The target is the bacterial enzyme 6-carboxy-5,6,7,8-tetrahydropterin synthase.

Target sequence: MPYELKIETAFAAAHNLLNYCGQCENLHGHNWKIEIYVQGSELDKSGMLIDFKILKDHTNTILDVLDHTYLNELPIFTDKSPSSELIAEYIFIELEKMLSELPVQVKKIVAWESEKAAASFFR

Starting nanobody, numbered sequentially along its chain: QVQLQESGGGLVQAGGSLRLSCAASGNISGIDDMGWYRQAPGKEREFVAGIRDDRTLYADSVKGRFTISRDNAKNTVYLQMNSLKPEDTAVYYCAAHDRDLFEDYWGQGTQVTVSS

In silico complex, binder last:
């Protein structure tokens, strides 16, 4: 697919990783940087793969579920550790649903938990 | 372009209180997410507290002692810091996120020093 778009945004949330047996740590607040990659082969009449405004609006809808919450309390993480990996996977799957009627594919989601550590989800 | 102006820092004895303010100005129509971070010497900047709409979020180390609030009419966010400890000594930074433009903005920081 010859075209790829990237957007970056962030959200703040807190999490506690289940079954972590090192030094037991309390709930941690994080600011996750999120990178979103979409791809495709078809441009619209304006020469865009997808309007960045539309992509940002969909992203904001998904992140609204996560932003400023205690992730362990969300139903989407029932019996799961809300790790950066699972955060990336959740965003990927939800964005895929929102783009399902467009000739655009989600390529990869990257969730940065710090300046030096990130988790990705892609097919 | 958004500008953030912090105020309220200073020197305080352990157990004391301070109230930080952060006023936002400029093109603020898309700003719905504001918060506070801090950085002690030789450490990474860490999240302290955030507010978006009716949601508040606190780092575990300050929960129960610090309170974030916002006056939307003044586009100002406050951090009420009670029961201060020497470990709270840091430069405190105000931050804002514009969800429409996907842009982050930072203040210049204000020093908080908590003496024993």

All structures and binding effects here are computed, and only experiments could confirm them.

Round 1 makes D33E+R55I+Y58D+H97Q in the nanobody, and predicted affinity is far lower than for the starting design. At the start, R55 in CDR2 forms a salt bridge with target D64 and hydrogen bonds to the target backbone at D64 and D67, which an isoleucine side chain cannot do. H97 in CDR3 hydrogen bonds to target T9, Y58 in CDR2 grazes target Y70, and D33 in CDR1 lies near the like charge of target D67. The variant has no reliable bound model, and the four effects cannot be separated.

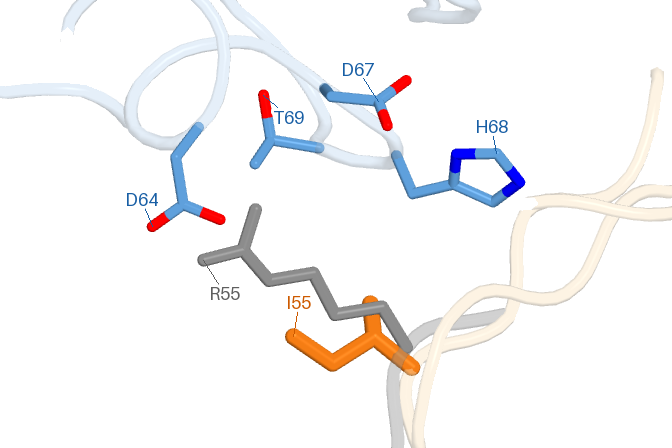
R55I is overlaid on the earlier pose near target D64, D67 and H68, with the old side chain gray, the new one orange and target residues blue. Dashes in these pictures mark polar contacts in a single prediction; the text follows the consensus of the predictions, so the two can differ.

Round 2 tries R55Y+L57Q+R99N+L101N, which comes out far behind in the prediction. In the incumbent, still the starting design, L57 in CDR2 rests against target A12, A13, H68 and Y70. In CDR3, R99 hydrogen bonds to target N60, while L101 only brushes target K56. The variant cannot be placed with confidence. Removing two arginines near an acidic surface and making a hydrophobic contact polar are both plausible costs.

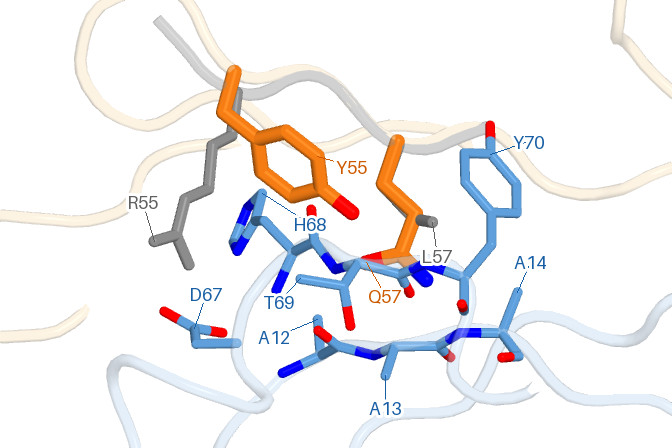
L57Q and R55Y are overlaid on the earlier pose beside target A12, A13, D67, H68 and Y70.

Round 3 introduces R52K+L57I+H97K+F102W and is predicted to improve binding, so this design becomes the incumbent. In CDR2, K52 keeps the arginine's salt bridges to target D64 and D67, and I57 covers the same residues as the leucine. K97 gives up the hydrogen bond to target T9. W102 in CDR3 retains the phenylalanine's contacts with a target strand (I7, T9) and helix (K56, T59, N60), and adds packing and a backbone hydrogen bond at target E8.

Elsewhere, binder Y58 gains a backbone-to-backbone hydrogen bond with target G29, while binder R55 loses its salt bridge. The larger ring is an attractive explanation for the gain, but this round does not isolate it.

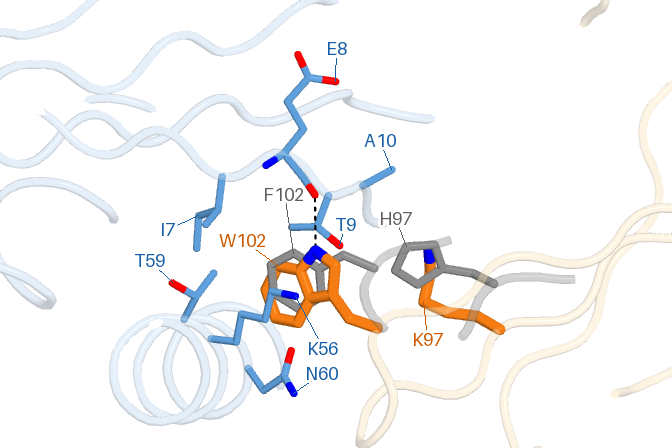
F102W and H97K are shown with target I7 to A10, K56, T59 and N60.

Round 4 tests W102Q alone, and the variant underperforms in silico. Glutamine still lies against target E8 and T9 and hydrogen bonds to the T9 backbone, but it loses I7 and the helix contacts. Binder R99 also loses its backbone hydrogen bond to target N60. Position 102 seems to need a side chain broad enough to span strand and helix.

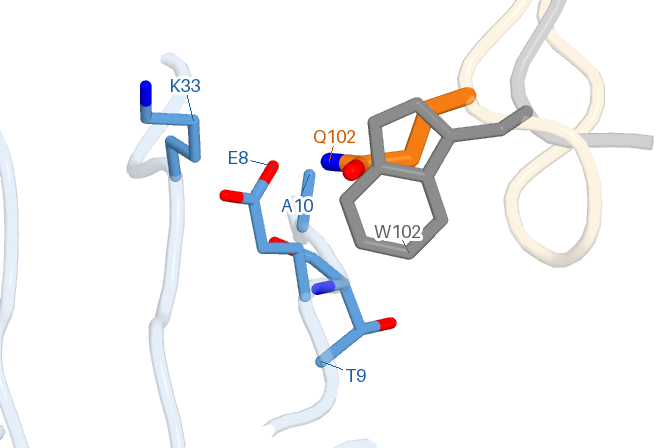
W102Q appears near target E8, T9, A10 and K33, with the old binder overlaid on the new pose.

In round 5 the mutation is D33N, and predicted affinity is higher. The aspartate holds a negative charge close to target D67, whereas asparagine is neutral, similar in size, and settles against target H68. Relief of repulsion is a likely reason, although neighbouring binder D32 now sits near D67 instead. N33 is carried forward.

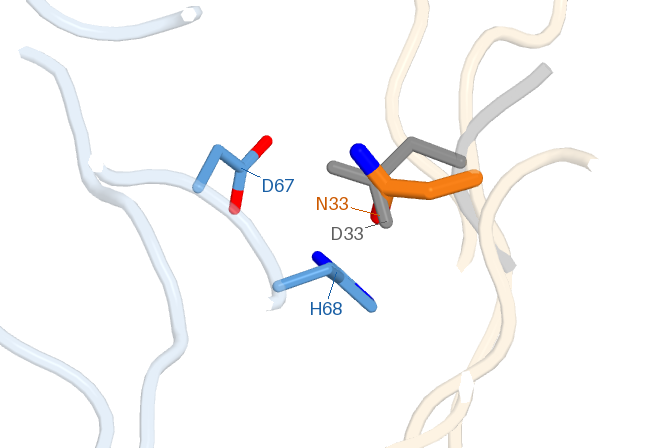
D33N is shown beside target D67 and H68.

Round 6 makes N33S, which comes out about level with the incumbent in the prediction. Serine makes little contact with target H68, though the backbone of binder I51 gains a hydrogen bond to that residue. Since two neutral side chains do similarly well, the gain in round 5 probably owes more to removing the charge than to asparagine's packing. The incumbent keeps N33.

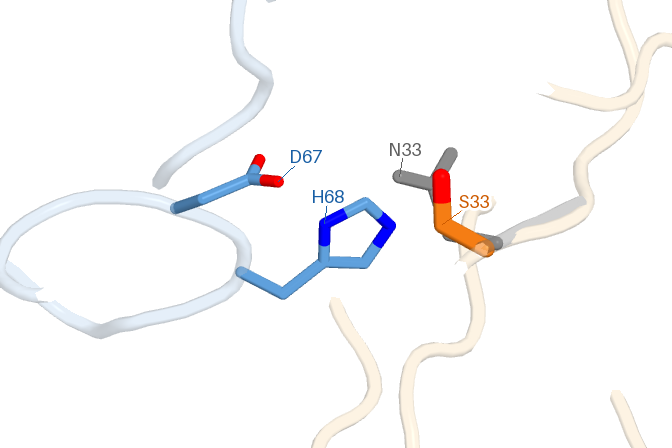
N33S is shown beside target D67 and H68.

Round 7 combines R55Q+A59S+R99Y+W102D and is predicted to impair binding severely. In the incumbent, R55 hydrogen bonds to the target backbone, R99 forms a salt bridge with target D67, and W102 spans strand and helix. A59 in CDR2 hardly reaches target G29. No dependable pose emerges for the variant, but losing two positive charges and replacing a broad ring with a small acid would be expected to suit this surface poorly.

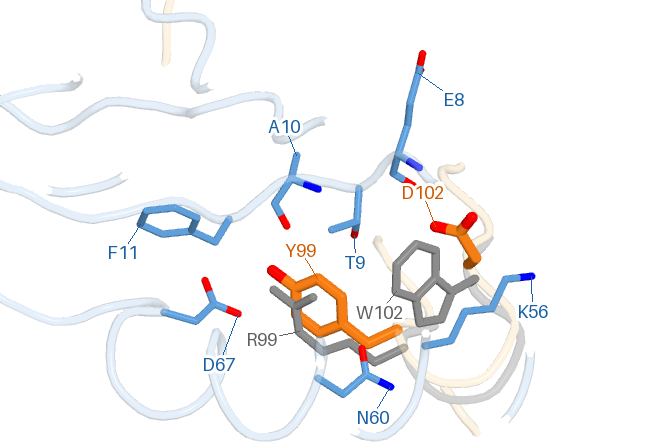
W102D and R99Y are overlaid on the earlier pose near target E8, T9, K56, N60 and D67.

Round 8 tests I57R, and the result is far inferior by the score. The isoleucine sits against target A12, A13, H68 and T69, where the alanine methyl groups suit a compact hydrophobic partner. The arginine variant has no trustworthy bound model, so its contacts are unknown. A long, charged side chain probably fits this patch badly, even with acidic residues nearby.

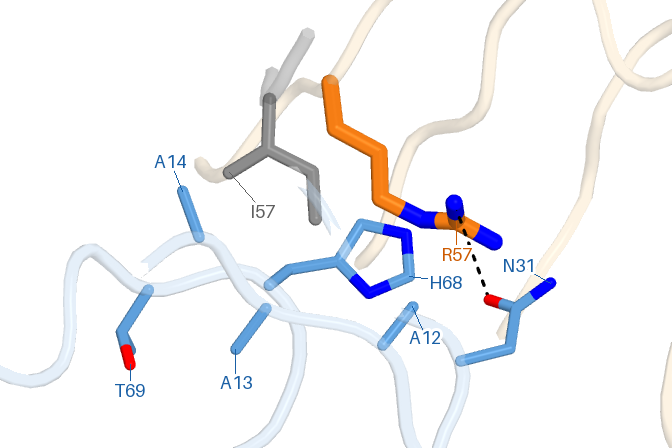
I57R is shown among target A12, A13, A14, H68 and T69.

Round 9 brings N33S+K52R+K97L+W102F, and predicted affinity is much lower. R52 keeps both salt bridges, while S33 and L97 make only glancing contact. F102 leaves the tryptophan's site for target A10 and K33, and binder framework residue Y37 loses its packing against target N31. Phenylalanine occupies the strand and helix site in the starting design, so its displacement here may reflect the combination as well as the smaller ring.

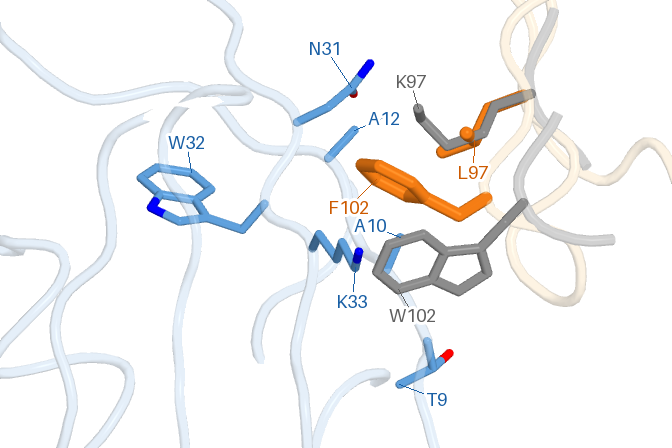
W102F and K97L appear near target T9, A10, A12 and K33, with the old binder overlaid on the new pose.

Round 10 pairs N33W+G50N, which underperforms heavily in silico. W33 lies against target H68, as the asparagine does. In CDR2, where glycine scarcely meets the target, N50 contacts target A12 and hydrogen bonds to H68. However, target D64 loses both its salt bridge with binder K52 and its backbone hydrogen bond with binder R55. Added bulk at either position may shift the binder, costing more than the new contacts return.

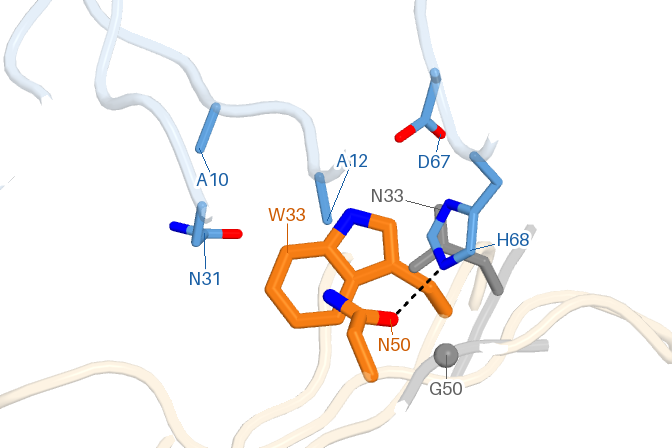
N33W and G50N are shown with target A12, N31, D67 and H68.

Round 11 makes R99L+W102Y and comes out far behind in the prediction. L99 keeps the backbone hydrogen bond to target N60 but loses the arginine's salt bridge to D67 and its hydrogen bond to the A10 backbone. Y102 holds target I7, E8, T9 and K56 but lets go of T59 and N60. Both mutations reduce CDR3's contact with the helix, and either could account for the decline.

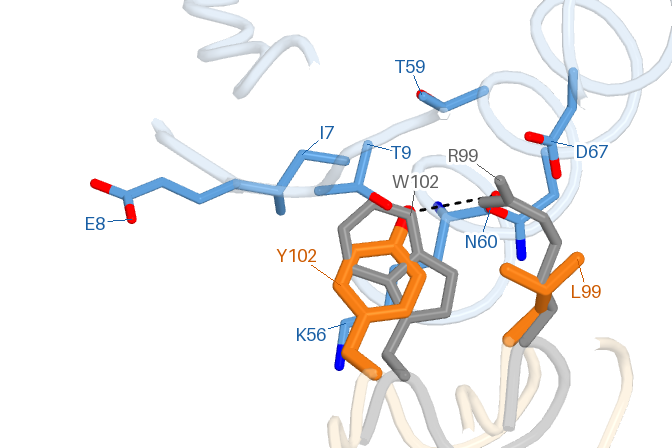
W102Y and R99L are shown with target I7 to T9, K56, T59, N60 and D67.

Round 12 introduces I28T+G50S, which outperforms the incumbent in silico and replaces it. Position 28 in CDR1 has no stable target contact before or after. S50 adds a hydrogen bond to target H68 with little extra volume. Binder F47, in the framework, gains contact with target N31, and binder I57 with target G29, although R55 loses its bond to the target D64 backbone. Serine is the likelier contributor, but an indirect effect of T28 cannot be excluded.

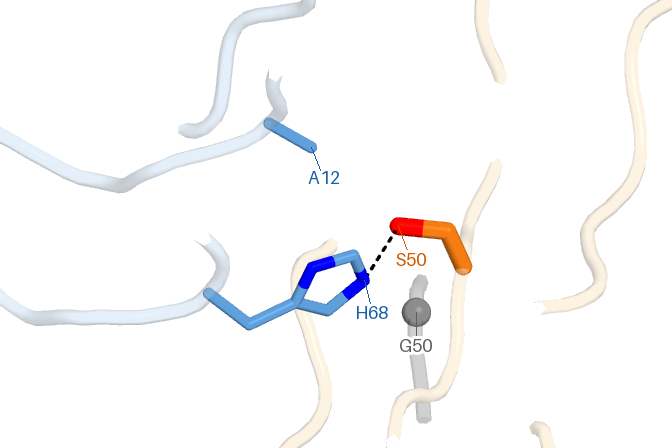
G50S is shown beside target A12 and H68.

With S50Y in round 13, predicted affinity is far lower. Tyrosine leans on target A12 and H68 but lacks the serine's hydrogen bond. Farther away, binder K97 loses a hydrogen bond that it makes to target T9 in the incumbent. A few new contacts appear elsewhere, suggesting that the large ring reseats the binder in a less favorable position.

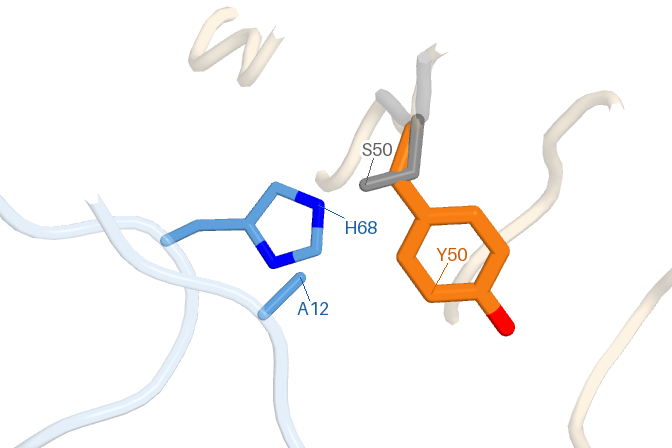
S50Y is shown beside target A12 and H68.

Round 14 applies R99L+W102Y to the present incumbent, and the pair is again far inferior by the score. Here R99 forms its salt bridge with target D64, and leucine loses this along with nearly all contact with target N60. Y102 hydrogen bonds to target T9 instead of N60 and no longer reaches I7 or T59. The penalty thus holds in two backgrounds, though it still cannot be divided between the mutations.

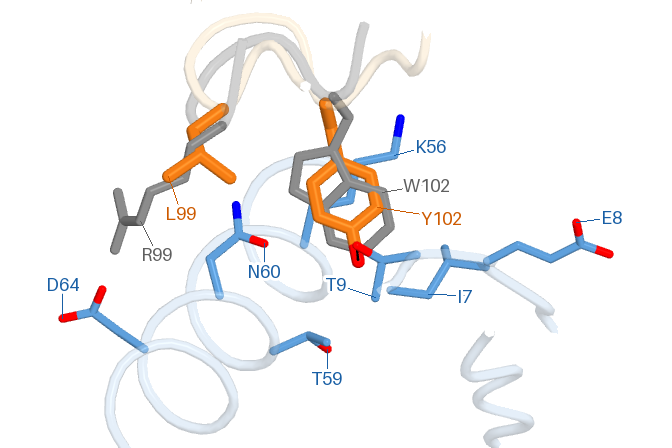
W102Y and R99L are shown with target I7 to T9, K56, T59, N60 and D64.

Round 15 tries S50A+I51Q+Y58N+R99Q and is predicted to impair binding greatly. Alanine lacks the hydroxyl that bonds to target H68, and N58 loses the backbone pairing with target G29. Binder position 51 remains at the margin of the interface. Q99 hydrogen bonds to target N60 and D64 but, being neutral, cannot replace the salt bridge. Several losses coincide, so none can be singled out.

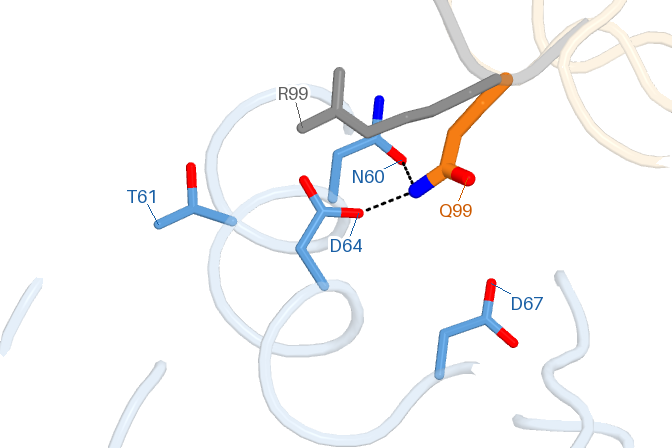
R99Q is shown with target N60, T61, D64 and D67.

Round 16 tests S50Q, which comes out behind in the prediction. Glutamine presses against target A12 and H68 without making the serine's hydrogen bond, and binder N33 loses its packing on H68. Polarity alone seems insufficient at position 50, where the side chain probably also has to be short.

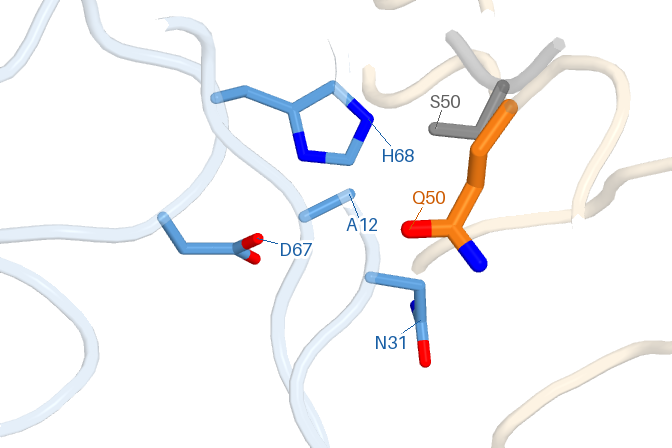
S50Q is shown with target A12, N31, D67 and H68.

The best design overall is the incumbent from round 12, carrying I28T+D33N+G50S+R52K+L57I+H97K+F102W. Its predicted affinity is far higher than that of the starting design, and its interface is modelled with moderate confidence.

Final sequence: QVQLQESGGGLVQAGGSLRLSCAASGNTSGIDNMGWYRQAPGKEREFVASIKDDRTIYADSVKGRFTISRDNAKNTVYLQMNSLKPEDTAVYYCAAKDRDLWEDYWGQGTQVTVSS

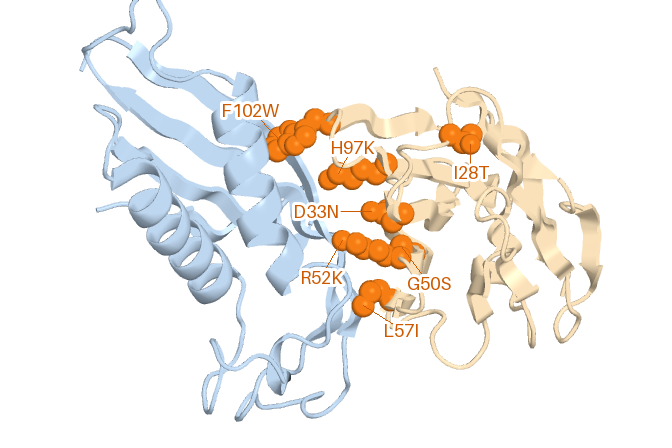
The whole final complex shows the target in pale blue and the binder in pale orange, with side chains that differ from the start as orange spheres.

Against this target, the predictions favor a CDR3 with a broad aromatic side chain at 102, where tryptophan spans the target strand at I7 to T9 and the helix at K56 to N60. They also favor keeping binder K52, R55 and R99 facing the acidic region around target D64 and D67, although these positions are only ever changed in combination.

Around target H68, the preferred binder has a small neutral residue at 33, serine at 50, and a compact hydrophobic residue at 57 that also covers target A12 and A13. Binder Y37, F47 and the backbone of Y58 extend the modelled interface along target G29 to N31.

The predictions argue against aspartate at 33, long or bulky side chains at 50, arginine at 57, glutamine at 102, and combinations that remove R55 or R99. They favor added contacts that leave the existing interface largely in place.